Student: The target is the MMS19 nucleotide excision repair protein from rosids, possibly a single domain of it: MEDVNQLFDAAFEFAHYPGPQGDSSVKEFLDRFPLPVIFNALQTETDIPGFENTLVTCLERVFKTKYGASLIPHYMPVLQAGLKSNSAVVKSLACKTVTSLLENRDANDVSPVQLIVSNGIYPLLLEYIIKSDDEVANAASETIKSVARFPDAMVCV

The starting design is a minibinder of 67 residues: MNEWEEFLEYLKAMMIEIKAQQAADKGEEISPEVVEYFKGASEEEALEKIEPLLDSYMEDRKRRRAQ

In silico complex, binder last:
């Protein structure tokens, strides 16, 4: 209970901070609340209004940084689970996180295309472009365009 | 099939499905000629065509939603 409230308060401040968020601030935040703690909290039923949206916004900002994006390859099963979520905001976050992985490829040694294919992400993106609401469909569309933009850097085989 | 080749096959399948949906929105079936065109597309053709096709499809979705 108290840990969930502490996380929410910190995530709210982080998500809505009007100034720039960089690698330093992300490292500091994740030192207090590691990604597994945040992911577990997203799966937890709470009475806190806006809890899911706040954590989703927080993670979006985390993964847009170079440091945060460098962590994504360690959590591909969680990313896949997010793509399969019943929550549109979690699905949208998962799509945006795939985009962050692609846009920050210099932060990772493993090919983002290899990660996307080997974890079965591409068929889910097609499904979402066709069948999901506009938020998820638009995010999935941007993700596919991001993959298509990096053929030379992705194809080292 | 390597991962990149698998991605390209999924990309072609996606383009066919989008064209099929666009035809269905008009009460039509996708023409076999369109299906064969995308099935036979080279890597270069597929990568060139995907972005404009997605942009067009997303605009079509916006028009349907506005109705």
């Amino acid at each position: 209970m108290e840990d969930v409230n502490q996380l929410f308060d910190a995530a709210f401040e982080f998500a809505h901070y009007p100034g720039p968020q960089g690698d330093s601030s992300v490292k500091e935040f994740l030192d207090r609340f590691p990604l597994p703690v945040i992911f577990n909290a997203l799966q937890t039923e709470t009475d806190i209004p806006g809890f899911e949206n706040t954590l989703v916004t927080c993670l979006e900002r985390v993964f847009k940084t170079k440091y945060g994006a460098s962590l994504i390859p360690h959590y591909m099963p969680v990313l896949q689970a997010g793509l399969k979520s019943n929550s549109a905001v979690v699905k949208s976050l998962a799509c945006k996180t795939v985009t962050s992985l692609l846009e920050n490829r210099d932060a990772n040694d493993v090919s983002p295309v290899q990660l996307i294919v080997s974890n079965g992400i591409y068929p889910l993106l097609l499904e979402y472009i066709i069948k999901s609401d506009d938020e998820v469909a638009n995010a999935a569309s941007e993700t596919i365009k991001s993959v298509a933009r990096f053929p030379d850097a992705m194809v080292c085989v | 099939m390597n991962e990149w080749e698998e991605f390209l096959e999924y990309l072609k399948a996606m383009m066919i499905e989008i064209k099929a949906q666009q035809a269905a929105d008009k009460g039509e079936e996708i023409s076999p000629e369109v299906v064969e065109y995308f099935k036979g597309a080279s890597e270069e053709e597929a990568l060139e065509k995907i972005e404009p096709l997605l942009d067009s499809y997303m605009e079509d979705r916006k028009r349907r939603r506005a109705q």

Where do they meet?

Tutor: Binder helices 1 and 3 cover a largely helical site. The target offers a hydrophobic surface that includes Y122, L126, I129, I130 and I144, along with the charged D134, K145 and R149. Residues numbered above 100 always belong to the target, and the others to the binder. All structures and changes in binding here are computed rather than measured.

Student: What happens with Y10F, Q21E and Y57F?

Tutor: This variant is predicted to bind more tightly than the start. Both tyrosines lose their hydroxyl and keep their ring. F10 stays against Y122 and trades P123 for L126, while F57 remains on I129 and I130. E21 rests on I130, which the glutamine only grazed. Phenylalanine plausibly suits this greasy surface better, though the credit cannot be divided. All three changes carry forward into the reference, the best design so far, on which each new variant is built and judged.

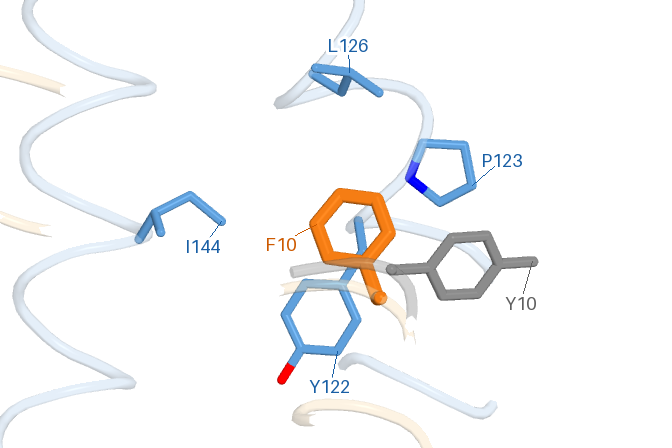
Y10F beside target Y122, P123, L126 and I144, with the old side chain gray, the new one orange and the target's residues blue. Only one of the repeated predictions is pictured each time, with dashes for its possible hydrogen bonds; the text follows the consensus of the predictions, so the two can differ.

Student: What about I50K with R61Q?

Tutor: Predicted affinity decreases sharply, so the reference stays. There, I50 leans on I144, while R61 forms a salt bridge with D134 and hydrogen bonds to the backbone of I129, I130 and S132. The variant cannot be placed reliably, so its contacts are unknown. A charge beside I144 could be costly, as could losing arginine's reach and charge.

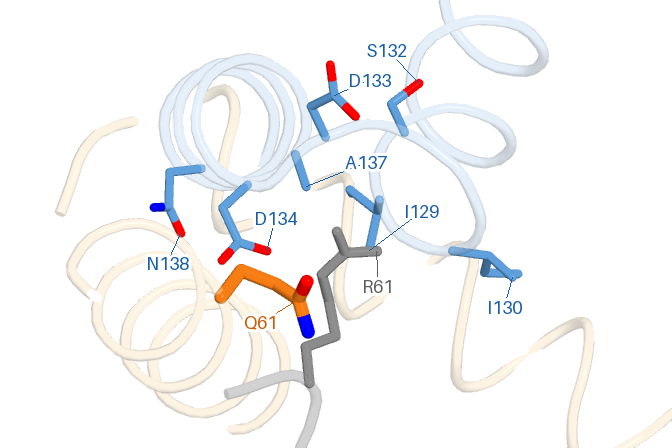
R61Q laid onto the reference pose, near target I129, I130, S132 and D134.

Student: And E51W with M58L?

Tutor: The pair is predicted to be harmless, with no clear gain. W51 gives up the salt bridge to R149 and lies across I144, K145 and A148. L58 keeps I129 but loses methionine's contacts with A137, N138 and S141. New hydrophobic packing may offset the losses. The reference is unchanged.

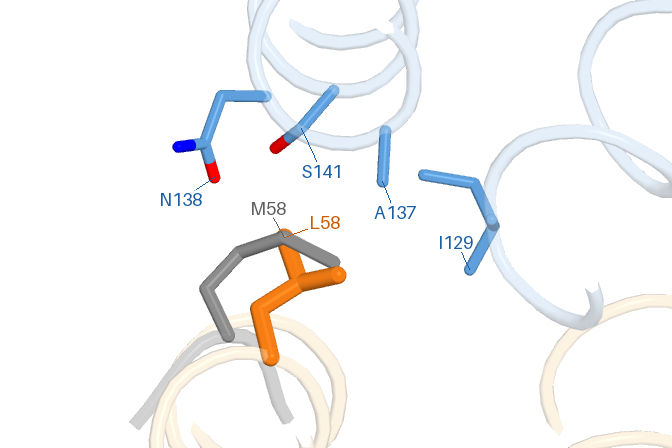
M58L with target I129, A137, N138 and S141.

Student: How do W4K and E17L fare?

Tutor: They are expected to hurt, and neither is kept. W4 sits against V113, whereas K4 meets V155. L17 settles onto L126, which glutamate only brushed, and elsewhere I50 leaves I144. Perhaps the leucine's packing cannot repay the loss of a large aromatic ring.

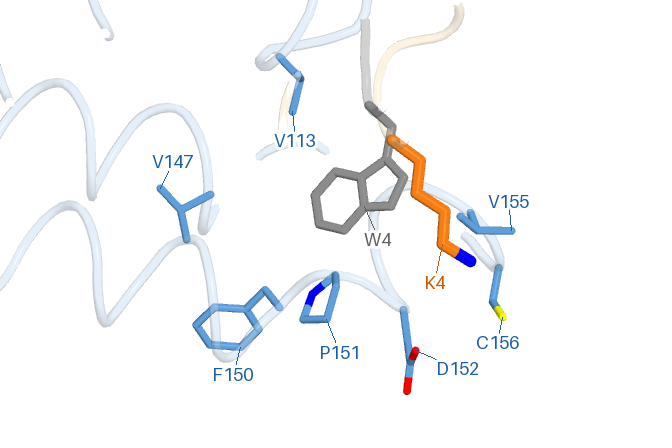
W4K among target residues including V113, P151 and V155.

Student: Suppose the changes are L54F, R61G and R65T.

Tutor: That is predicted to destabilize the complex greatly, and no dependable arrangement emerges. In the reference, which stands, L54 nestles among I129, I144 and K145, and both arginines pair with D134. Phenylalanine may crowd the leucine's spot, neither arginine replacement is charged, and glycine tends to weaken a helix.

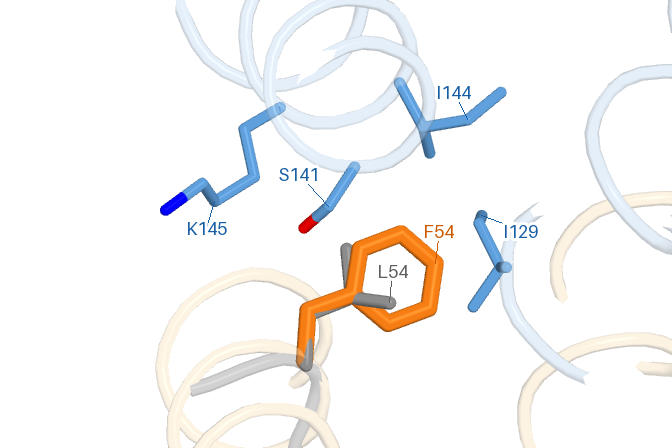
L54F with target I129, S141, I144 and K145.

Student: What do F10L, L11A and R61P do?

Tutor: The variant is predicted to bind more weakly and is set aside. L10 keeps L126 but swaps Y122 for P123, and position 11 is marginal before and after. P61 makes no lasting contact, and R65 also loses its salt bridge to D134, although R63 picks one up. Proline lacks a backbone amide hydrogen, so it may distort the helix besides removing arginine's bonds.

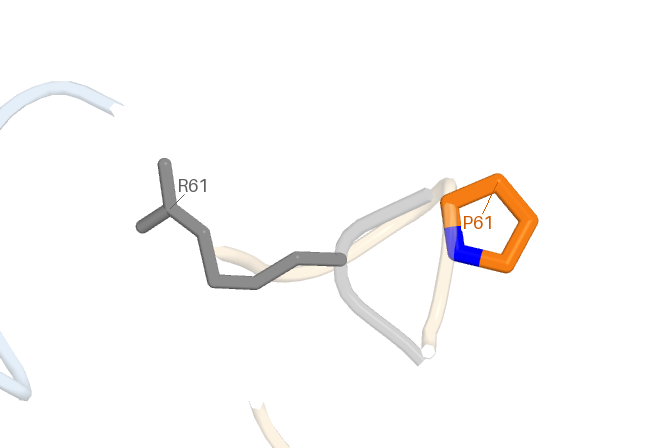
R61P, with the old binder laid onto the new pose and no target residue near enough to draw.

Student: How about I50V and D55S?

Tutor: Predicted affinity is about the same, and the reference holds. The shorter V50 only skims I144, where isoleucine made firm contact. S55 replaces the salt bridge to K145 with a hydrogen bond. That bond, and a new contact between F10 and I144, may cushion the losses.

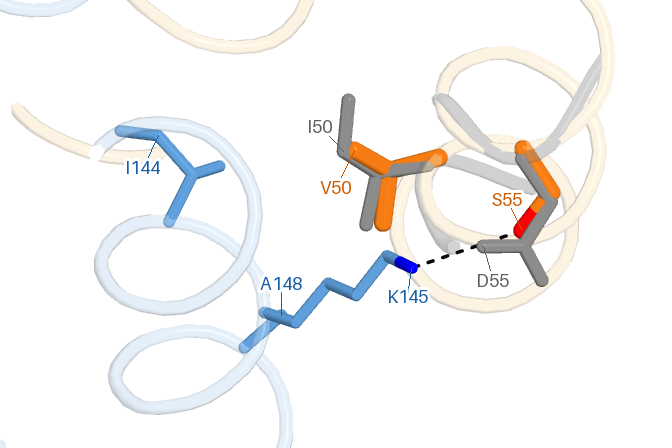
I50V and D55S beside target I144, K145 and A148.

Student: What follows from E3L, L11Q and E21D?

Tutor: Together they are predicted to be very harmful, and are dropped. L3 retains Q114 and V117 and adds C156, while Q11, like the leucine, hardly reaches the target. The shorter D21 mostly withdraws from I130, and F10 loses L126. These modest shifts do not explain so large an effect.

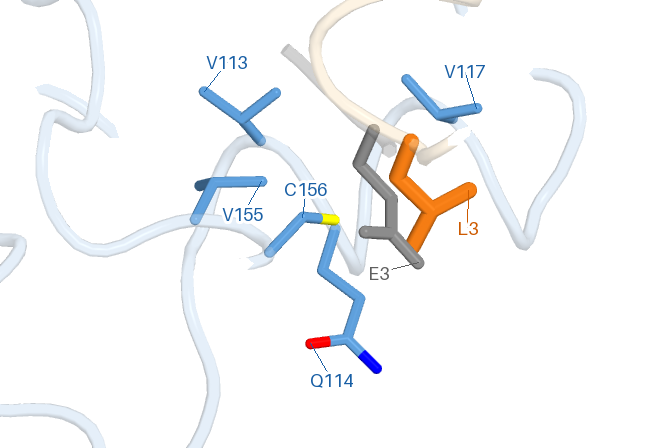
E3L near target V113, Q114, V117 and C156.

Student: And E6D, F7V and R65L?

Tutor: This set is predicted to be harmless, but it does not displace the reference. D6 slips back from V117, V7 keeps Y122 while exchanging V147 for V113, and L65 loses both the salt bridge to D134 and the hydrogen bond to the S132 backbone. E17 gains contact with L126. Apparently the R65 salt bridge can be spared here, where R61 remains.

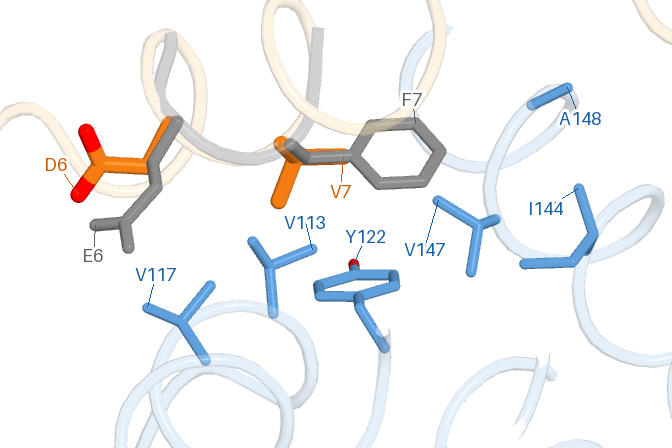
F7V and E6D with target residues including V113, V117, Y122 and V147.

Student: What is the effect of E3K, I50M and R61N?

Tutor: Predicted affinity decreases, so none is adopted. K3 still lies on Q114 and V117, and M50 shifts from I144 to K145. N61 keeps a hydrogen bond to the I129 backbone but loses I130, S132 and D134, and E51 also parts from R149. The thinner polar network is a likely contributor.

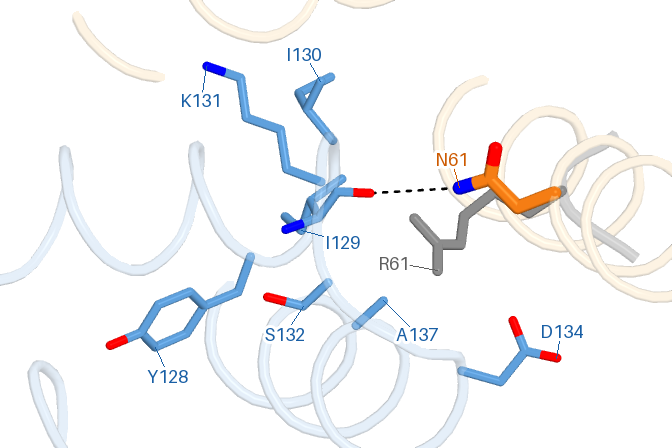
R61N near target I129, I130, S132 and D134.

Student: What about W4N, L54H and R61V?

Tutor: The variant is predicted to bind far more weakly, leaving the reference in place. With no trustworthy pose, only the old contacts offer clues. Polar side chains replace those resting on V113 and between I129 and I144, and valine cannot reproduce arginine's hydrogen bonds or salt bridge.

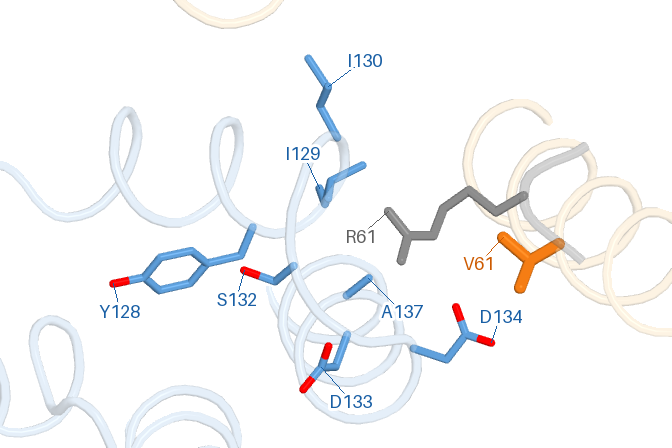
R61V laid onto the reference pose, beside target I129, S132, D134 and A137.

Student: How do M14L and M58L do together?

Tutor: They are predicted to stabilize the complex, and both join the reference. L14 holds L126 and I129 but releases I144, while L58 holds I129 and A137 but releases N138 and S141. F10 now reaches I144 as I50 leaves it, and L54 gains S141. Leucine is less flexible than methionine and may cost less to fix in place. M58L also appeared in the neutral pair with E51W, so its own share is uncertain.

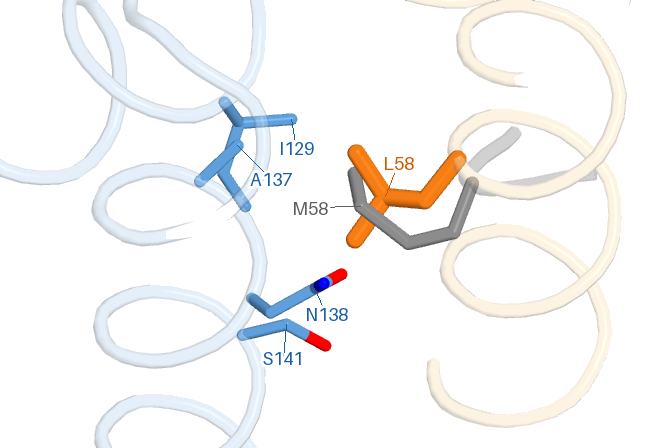
M58L beside target I129, A137, N138 and S141.

Student: From that reference, what do E3G and L14F give?

Tutor: They are predicted to be harmful and are not retained. G3 nearly loses the glutamate's contacts with V113, Q114 and V117. F14 meets L126 and I129 just as leucine does, though L54 leaves S141. Glycine may sacrifice both packing and helix stability, but a poor fit of the ring is also possible.

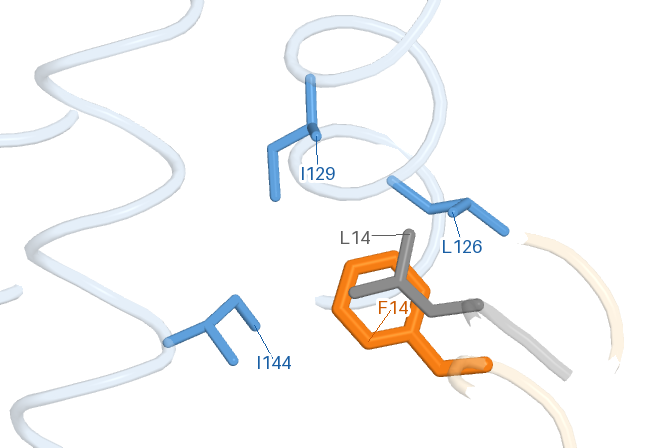
L14F with target L126, I129 and I144.

Student: And W4L with R65N?

Tutor: The pair is expected to hurt, so the reference stays. W4 now only brushes V147 and A148, whereas L4 contacts M154. N65 turns the D134 salt bridge into a hydrogen bond, and E3 loses V117 while bonding to S111. Since an earlier variant tolerated R65L, suspicion leans toward W4L, although the contacts do not show why.

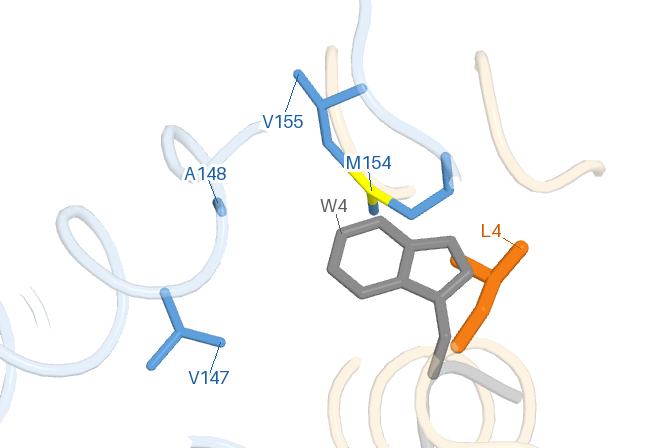
W4L near target V147, A148, M154 and V155.

Student: What happens with E3H and I18F?

Tutor: Predicted affinity decreases steeply, and both are discarded. H3 keeps V113 and Q114 but not V117. F18 touches I129 as isoleucine did, while L14 loses that residue. The ring might push its neighbor aside, but the size of the drop remains unexplained.

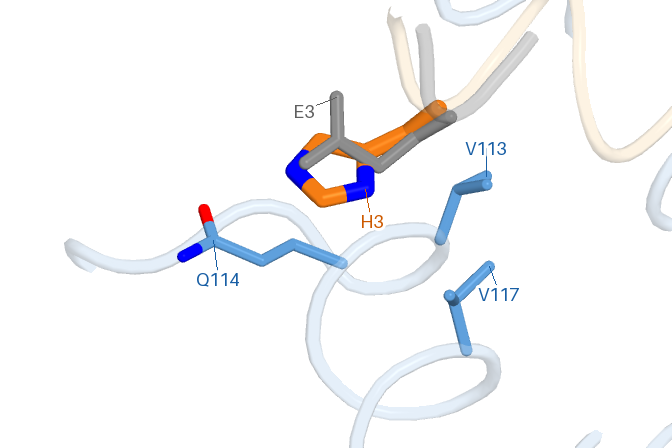
E3H with target V113, Q114 and V117.

Student: How about E21N, L54F and R65A?

Tutor: These are predicted to destabilize the complex severely, and are not kept. The variant has no reliable pose. In the reference, E21 rests on I130, R65 pairs with D134, and L54 fits among I129, S141, I144 and K145. This time R61 is still present, which strengthens the inference that a ring at position 54 fits badly.

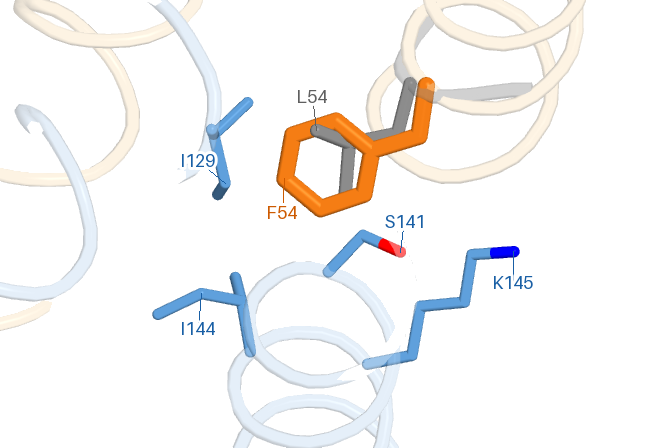
L54F among target I129, S141, I144 and K145.

Student: Which design is best overall?

Tutor: The one carrying Y10F, M14L, Q21E, Y57F and M58L, which is predicted to bind far more tightly than the start and has a confidently modelled interface: MNEWEEFLEFLKALMIEIKAEQAADKGEEISPEVVEYFKGASEEEALEKIEPLLDSFLEDRKRRRAQ

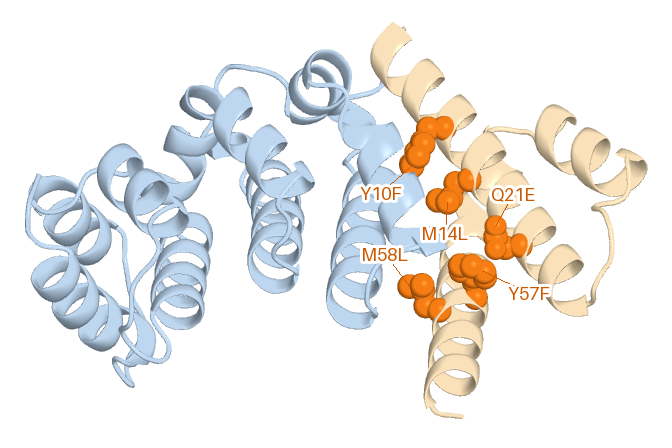
The final complex, with the target pale blue, the binder pale orange and side chains that differ from the start as orange spheres.

Student: So what does this target want from a binder?

Tutor: The predictions favor a hydrophobic center over Y122, L126, I129, I130 and I144, with phenylalanine at binder positions 10 and 57 and leucine at 14, 54 and 58. Extra bulk is not reliably welcome, as every variant with a ring at 14, 18 or 54 is predicted to bind more weakly.

Beside that center they favor arginine at 61, which reaches both D134 and the target backbone around I129 and S132. E51, D55 and R65 supply complementary charges for R149, K145 and D134, though each can be replaced in some combination at little predicted cost, as can F7 and I50.

They also favor keeping E3 and W4, for less obvious reasons, and the long E21 side chain against I130, while avoiding glycine and proline in the contacting helices. Because every variant combines changes, these preferences are inferred from patterns, and none is established for a single position alone.